The target is a HEAT repeat protein from Methanoregulaceae.

Target sequence: MTGTRAGADSVGAIVKDLYSHDWSTRQAAVQRIGSIGSPDDLSALFSLLRREKWYIREAAAAGIRVLSSPAVIPVLRAVMRDGDDILRNAATCALGNMRSREAEAILEKAADDPDCRVRKNARVSLQRIRAPLP

Starting binder sequence: VSREFLEILRRFLIVFRESLPEFLRSSSPEEREAVFDRFEREAEQLYREFLRVNGSSDSREAFNAFFNLLEQAYFAFRRIARRLE

Folding the sequences together gives this model.
């Protein structure tokens, strides 16, 4: 499969599909979010999501939570600084998939987040990062 | 299903039941959008209350059920709006 052009066109289609009346189309968009490995694509997605309705941000959060590429950690750090509670919580969960000292440091700070869901999931994600490898 | 989920569902259904007749009685697209905007705000408040009450729980089943109901209500209002115009 050839790669697609990165940037606003690609992530714009994902956001459009999150608004689809068709459940399968919405779930495919969630899966595409979970497969993002490009920091530029993820940053573009977060930029669009800031202007979207809260329930669209929650739908996208389901995909964000399963991100696992360490390449996007800098984007997740930025979201922890200036995202809303929905997006910060999703980033907190995603960081738990990334065994990195950088992710651990971000999660340690997130354990003091003003949002209770973010605090709880930061502690869960820290436990995951610190668990012995199988 | 948890008792907390059932209470949030009950309150959501009240919000929907109160909004729908007002939506159907509206005489312009602007009035319909205003009703929908109120519905969205009230639905968000209930959703955030659900998150606060269930913040110690990672109940994806309850979240998915509530989110699916919200999506269905959202798209139902959108379909009705298209038919009224």
């Amino acid at each position: 499969m050839t790669g697609t052009r990165a940037g606003a066109d690609s992530v714009g289609a994902i956001v459009k599909d999150l608004y689809s009346h068709d459940w399968s189309t919405r779930q495919a968009a969630v899966q595409r979010i979970g497969s993002i490995g490009s920091p530029d694509d993820l940053s573009a997605l977060f930029s669009l999501l800031r202007r979207e309705k809260w329930y669209i941000r929650e739908a996208a959060a389901a995909g964000i939570r399963v991100l696992s590429s360490p390449a996007v950690i800098p984007v997740l750090r930025a979201v922890m600084r200036d995202g809303d509670d929905i997006l910060r919580n999703a980033a907190t969960c995603a960081l738990g998939n990334m065994r990195s000292r950088e992710a651990e440091a971000i999660l340690e700070k997130a354990a003091d987040d003003p949002d209770c869901r973010v605090r709880k999931n930061a502690r869960v994600s820290l436990q995951r990062i610190r668990a012995p490898l199988p | 299903v948890s008792r907390e989920f059932l209470e949030i569902l009950r309150r959501f259904l009240i919000v929907f039941r109160e909004s729908l007749p007002e939506f159907l009685r509206s005489s312009s697209p602007e009035e319909r959008e205003a009703v929908f905007d109120r519905f969205e705000r009230e639905a968000e408040q209930l959703y955030r209350e659900f998150l606060r009450v269930n913040g110690s729980s990672d109940s994806r089943e309850a979240f998915n059920a509530f989110f699916n109901l919200l999506e269905q209500a959202y798209f139902a209002f959108r379909r009705i709006a298209r038919r009224l115009e």

Every structure and binding outcome described here is a computational prediction, not a measurement.

## Candidate 1

Claim: the E44Y/L51E variant binds better than the starting design. Agree or disagree?

Prediction: Disagree; it binds worse. Both mutations lie in the binder's second helix. Neither design docks convincingly, so contacts cannot explain the difference. The starting design remains the incumbent.

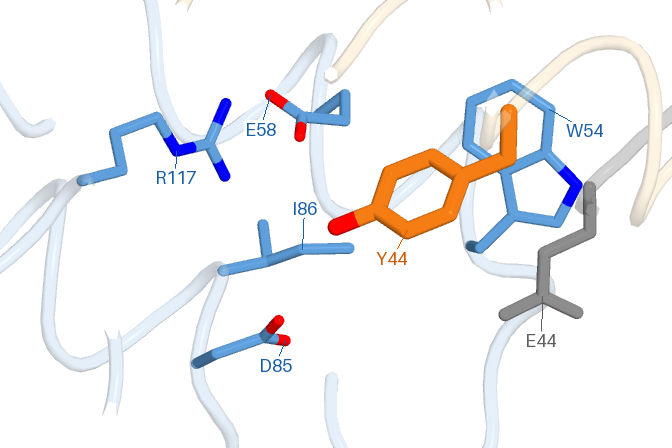
E44Y near target Trp54, Glu58 and Ile86, with the old side chain gray, the new one orange and target residues blue. In every panel, a dashed line is a polar contact in that particular model; the text follows the consensus of the predictions, so the two can differ.

## Candidate 2

If E44D were made, would binding suffer?

Prediction: Yes, it would. The shorter acid keeps its charge, but there is still no reliable pose to interpret. The mutation is dropped.

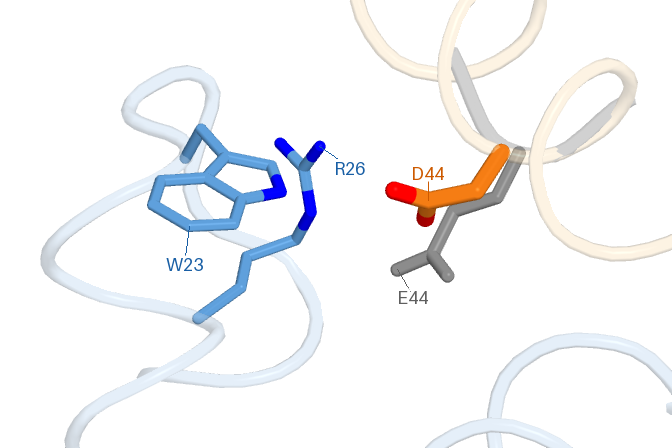
E44D with target Trp23 and Arg26, the old binder overlaid on the new pose.

## Candidate 3

Does Y74I improve complementarity with the target?

Prediction: Yes, binding improves greatly. A credible pose emerges, with Ile74 in the binder's third helix resting against target Trp54 and Tyr55. A compact hydrophobic side chain plausibly fits beside these rings where tyrosine is too bulky. This candidate becomes the incumbent.

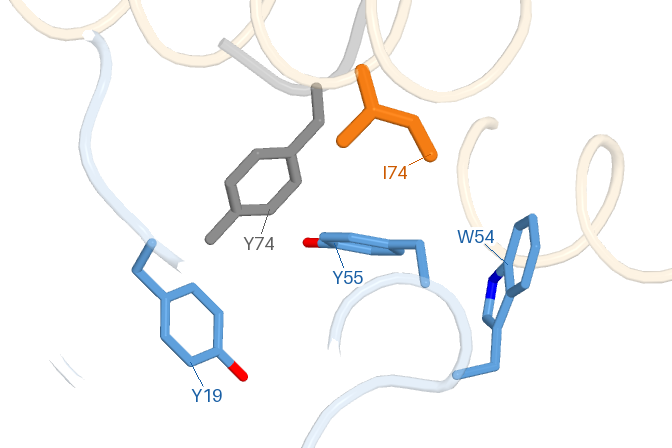
Y74I with target Tyr19, Trp54 and Tyr55.

## Candidate 4

Do F36Y and F75M together weaken or strengthen the binder's grip?

Prediction: They weaken it. In helix 2, binder Phe36 only grazes target Tyr55, whereas tyrosine hydrogen-bonds to it. In helix 3, binder Phe75 lies against target Tyr19, Ser20, Arg26 and Tyr55, and methionine loses Ser20. Giving up the broad ring may cost more than the new bond returns, though neither mutation is tested alone. Neither is kept.

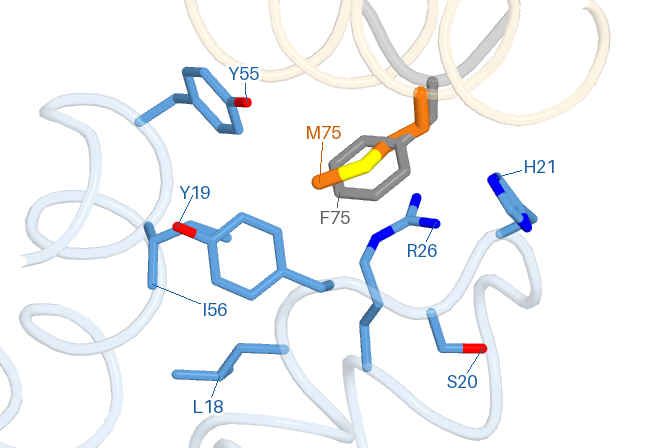
F75M with target Tyr19, Ser20, Arg26 and Tyr55.

## Candidate 5

Would E44F with F75V be a gain or a loss for binding?

Prediction: A large loss. Binder Phe44 keeps the glutamate's contact with target Trp54 and adds Ile86, but Val75 abandons the phenylalanine's patch and merely brushes target His21. The pose shifts, and binder Phe67 trades target Glu58 and Ala59 for Arg26. Valine is probably too small here, although Phe44 may share the blame. The incumbent stays.

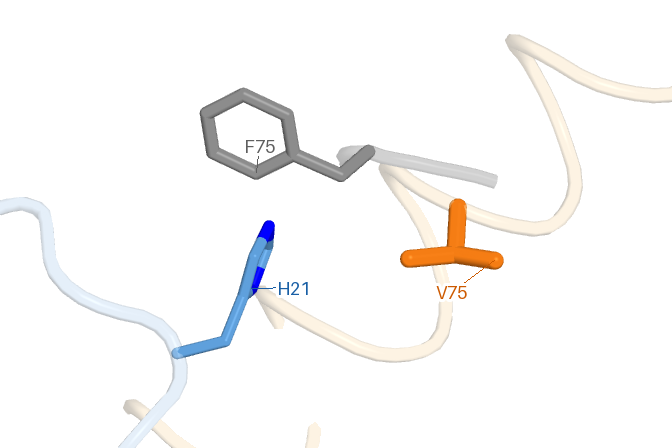
F75V with target His21, the old binder overlaid on the new pose.

## Candidate 6

Claim: the E44I variant is a better binder than the incumbent. Agree or disagree?

Prediction: Disagree; it binds far worse. Binder Glu44 lies against target Trp54, and with isoleucine the design no longer docks reliably. That one contact does not explain so large an effect, but a neighboring aromatic ring evidently does not guarantee that a hydrophobic residue will suit. Glu44 stays.

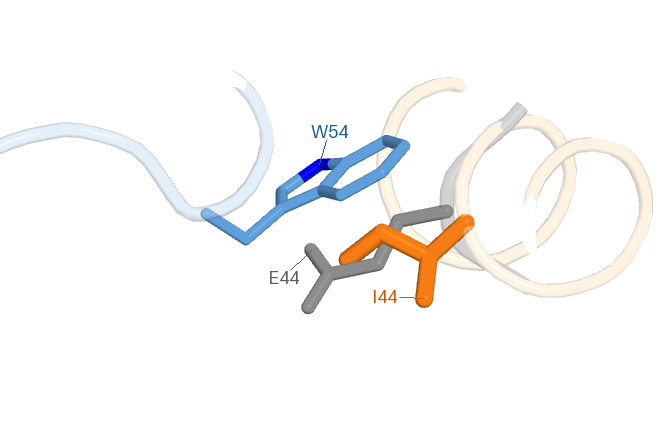
E44I with target Trp54.

## Candidate 7

If F67I and F75Q were made, would binding suffer?

Prediction: Yes, severely. In helix 3, binder Phe67 spans target Trp54, Tyr55, Glu58 and Ala59, while isoleucine reaches only Glu58. Gln75 retains only target Arg26. New contacts from binder Phe63 to target Arg117, and from binder Arg78 to the target's Tyr19 backbone, apparently cannot replace two aromatic surfaces. Both mutations are discarded.

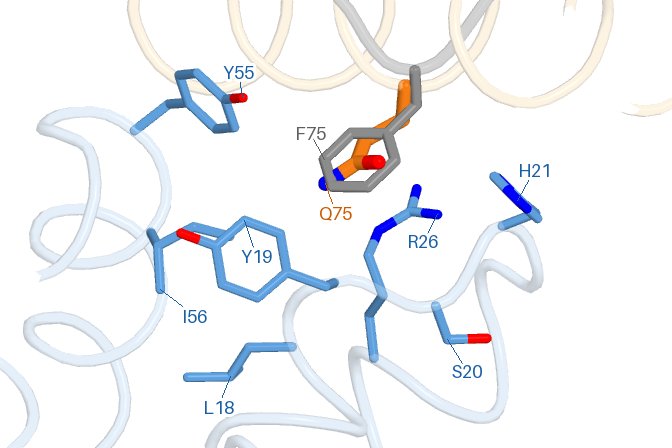
F75Q with target Tyr19, Ser20, Arg26 and Tyr55.

## Candidate 8

Does I74M make a better fit with the target?

Prediction: No, binding worsens. Methionine touches target Trp54 and Tyr55 just as isoleucine does, but binder Glu40 loses its hydrogen bond to Tyr55. The longer, more flexible chain may disturb the arrangement around that ring. Ile74 is retained.

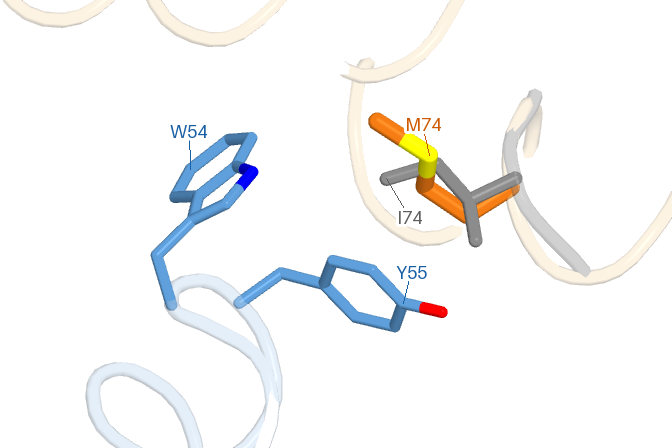
I74M with target Trp54 and Tyr55.

## Candidate 9

Do R48Y and E71D loosen or tighten the binder's hold?

Prediction: They loosen it greatly. Binder Arg48, in helix 2, forms a salt bridge with target Asp85 despite lying near the positive Arg57. Tyrosine gives up that bridge and leans on target Arg117. In helix 3, Asp71 preserves the glutamate's bridge to target Arg26, while binder Arg60 ends up near the like-charged target Arg128. The lost bridge is a likely cause, but the effects are not separated. The incumbent stands.

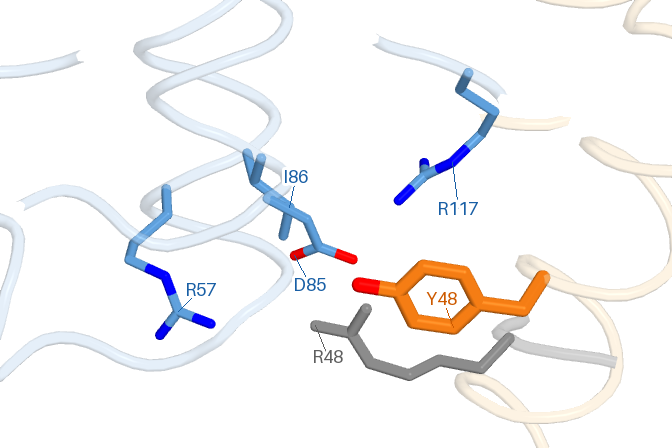
R48Y with target Arg57, Asp85, Ile86 and Arg117.

## Candidate 10

Would Y47W with G55V be a gain or a loss?

Prediction: A gain. In helix 2, binder Trp47 reproduces the tyrosine's packing against target Trp54 and Glu58, including the hydrogen bond to Glu58. Binder Gly55 hardly reaches target Cys116 and Lys120, whereas valine nestles against both and Arg117, and its backbone hydrogen-bonds to Lys120. These contacts may account for the gain, though the larger ring could also help. Both mutations enter the incumbent.

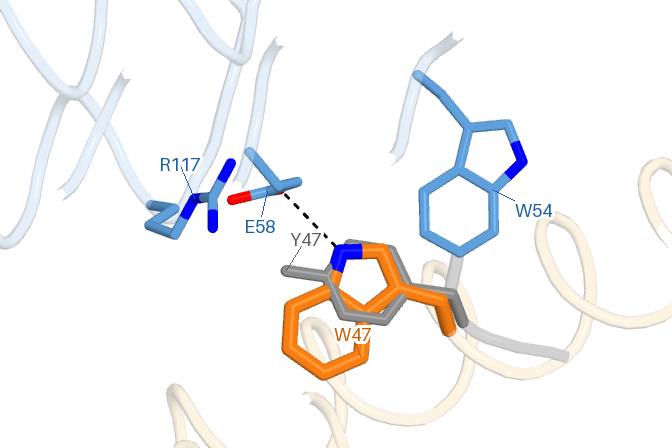
Y47W with target Trp54, Glu58 and Arg117.

## Candidate 11

Claim: the E40D variant outperforms the incumbent. Agree or disagree?

Prediction: Disagree; it is about equal. Binder Glu40, in helix 2, packs against target Lys53 and Tyr55, forms a salt bridge with Lys53, and makes hydrogen bonds with Tyr55 and, through backbone, Trp54. Aspartate keeps the bridge and a bond to Trp54. Binder Arg78 switches its hydrogen bond from target Tyr55 to the Tyr19 backbone. Charge seems to matter more than length here. Glu40 stays.

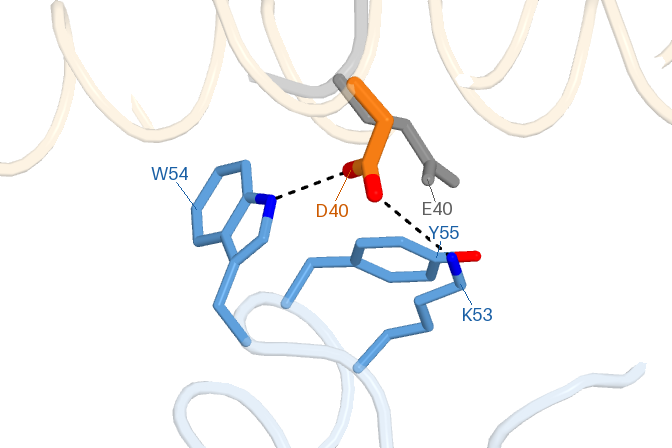
E40D with target Lys53, Trp54 and Tyr55.

## Candidate 12

Would binding suffer if F67L were made?

Prediction: Yes, badly. With leucine, no dependable pose remains. Hydrophobicity alone appears insufficient: the flat ring of binder Phe67 is probably needed to cover target Trp54, Tyr55, Glu58 and Ala59, consistent with the contacts isoleucine loses in candidate 7. The mutation is rejected.

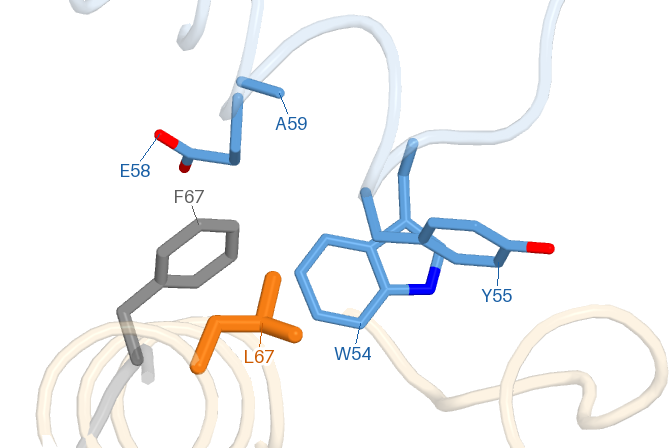
F67L with target Trp54, Tyr55, Glu58 and Ala59.

## Candidate 13

Do F75N and R82L improve complementarity at the interface?

Prediction: No, binding becomes much worse. Binder Arg82, late in helix 3, rests on target His21, and Phe75 covers the patch around target Tyr19. With both replaced, docking becomes uncertain. A small polar asparagine seems a poor substitute for the ring, although Leu82 may contribute. Neither is adopted.

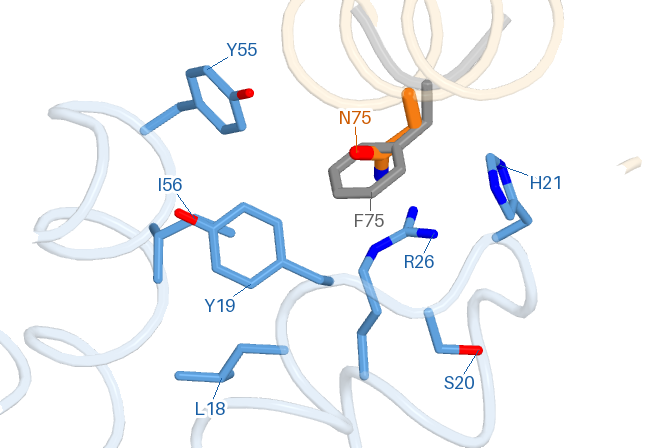
F75N with target Tyr19, Ser20, Arg26 and Tyr55, the variant overlaid on the earlier design's pose.

## Candidate 14

Do V55R and R82V weaken or strengthen the grip on the target?

Prediction: Neither; it is essentially unchanged. Binder Arg55 loses the valine's packing but preserves the backbone hydrogen bond to target Lys120, and binder Val82 only skims target His21. Unless opposing effects cancel, both side chains seem fairly dispensable, and the backbone bond may matter more. The incumbent is kept.

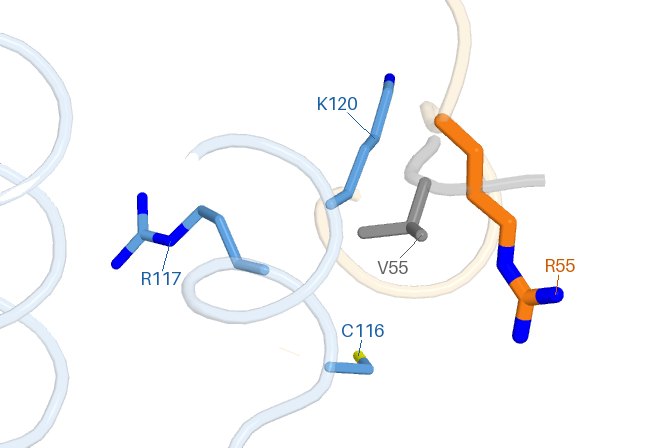
V55R with target Cys116, Arg117 and Lys120.

## Candidate 15

Would binding gain or lose from E71K with I74M?

Prediction: It loses heavily. No trustworthy pose survives. Lysine puts a positive charge where binder Glu71 pairs with target Arg26, presumably turning attraction into repulsion. Met74 alone is unfavorable but still docks, so the charge reversal probably adds to the damage. Both are dropped.

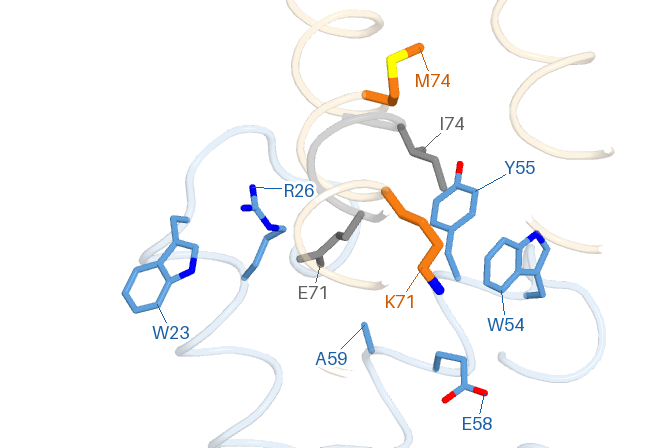
E71K and I74M with target Arg26, Trp54 and Tyr55.

## Candidate 16

Claim: the L51D/I74Y variant binds better than the incumbent. Agree or disagree?

Prediction: Disagree; it binds far worse. The design has no convincing pose. Aspartate removes the leucine that binder position 51 lays against target Arg117, and Tyr74 restores the residue of the poorly docked starting design. That reversion could suffice, so the cost of Asp51 is unclear. The incumbent remains.

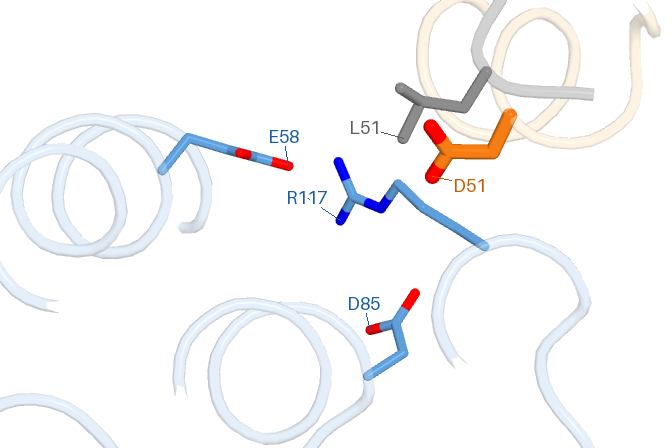
L51D with target Glu58, Asp85 and Arg117, the variant overlaid on the earlier design's pose.

## Candidate 17

If F50Q and R60D were made, would binding suffer?

Prediction: No, it would improve. Binder position 50, in helix 2, makes no lasting target contact with either residue. Nor does Arg60 in helix 3, but Asp60 forms a salt bridge with target Lys120, which also gains a backbone hydrogen bond from binder loop residue Ser57. Binder Trp47 picks up target Ile86 and Arg117 while losing its hydrogen bond to Glu58, and binder Ile74 leaves target Trp54. Placing an acid by this basic patch plausibly helps, though Gln50 may act indirectly. Both mutations are carried forward.

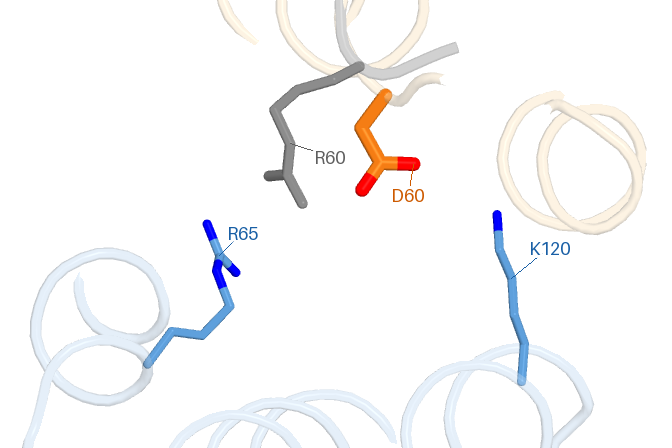
R60D with target Arg65 and Lys120.

## Candidate 18

Do E40Y and V55E improve the fit with the target?

Prediction: No, binding worsens. Binder Tyr40 touches target Trp54 and Tyr55 and hydrogen-bonds to Trp54, but forfeits the Lys53 salt bridge. Binder Glu55 keeps target Cys116 yet loses the backbone bond to Lys120, which binder Asn54 now makes. The bridge from binder Arg48 to target Asp85 also disappears, as does binder Trp47's contact with target Arg117. The lost charge pairs may explain the decline, which cannot be assigned to either mutation. Neither is kept.

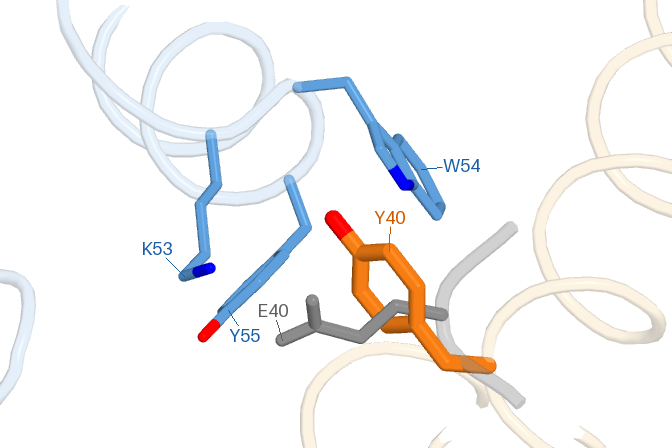
E40Y with target Lys53, Trp54 and Tyr55.

## What the target wants

The best design is candidate 17, carrying Y47W, F50Q, G55V, R60D and Y74I. It has a confident modelled interface and is predicted to bind far better than the start.

Final binder sequence: VSREFLEILRRFLIVFRESLPEFLRSSSPEEREAVFDRFEREAEQLWREQLRVNVSSDSDEAFNAFFNLLEQAIFAFRRIARRLE

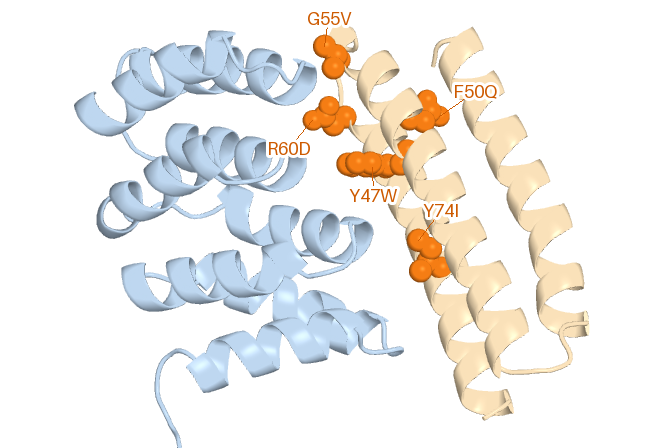
The final complex, with the target pale blue, the binder pale orange and side chains that differ from the start as orange spheres.

The predictions favor a binder whose second and third helices surround target Trp54 and Tyr55. The core calls for aromatic rings at binder positions 47, 67 and 75, with the last reaching target Tyr19, Ser20 and Arg26, and a compact isoleucine at 74. The evidence is most direct at 67 and 74, where single mutations isolate the effect.

Around that core, the models favor complementary charges: an acid at binder position 40 for target Lys53, arginine at 48 for Asp85, aspartate at 60 for Lys120, and glutamate at 71 for Arg26. They also favor keeping binder Glu44 against target Trp54 and backbone hydrogen bonds to target Lys120. Binder Leu51 rests on target Arg117, though its value is not isolated, and positions 55 and 82 appear to tolerate some change.

The predictions argue against tyrosine or methionine at binder position 74, aliphatic replacements at 67 and isoleucine at 44. With less certainty, because these mutations come in pairs, they also discourage losing the ring at 75, placing a positive charge at 71, or trading the salt bridges at 40 and 48 for aromatic packing.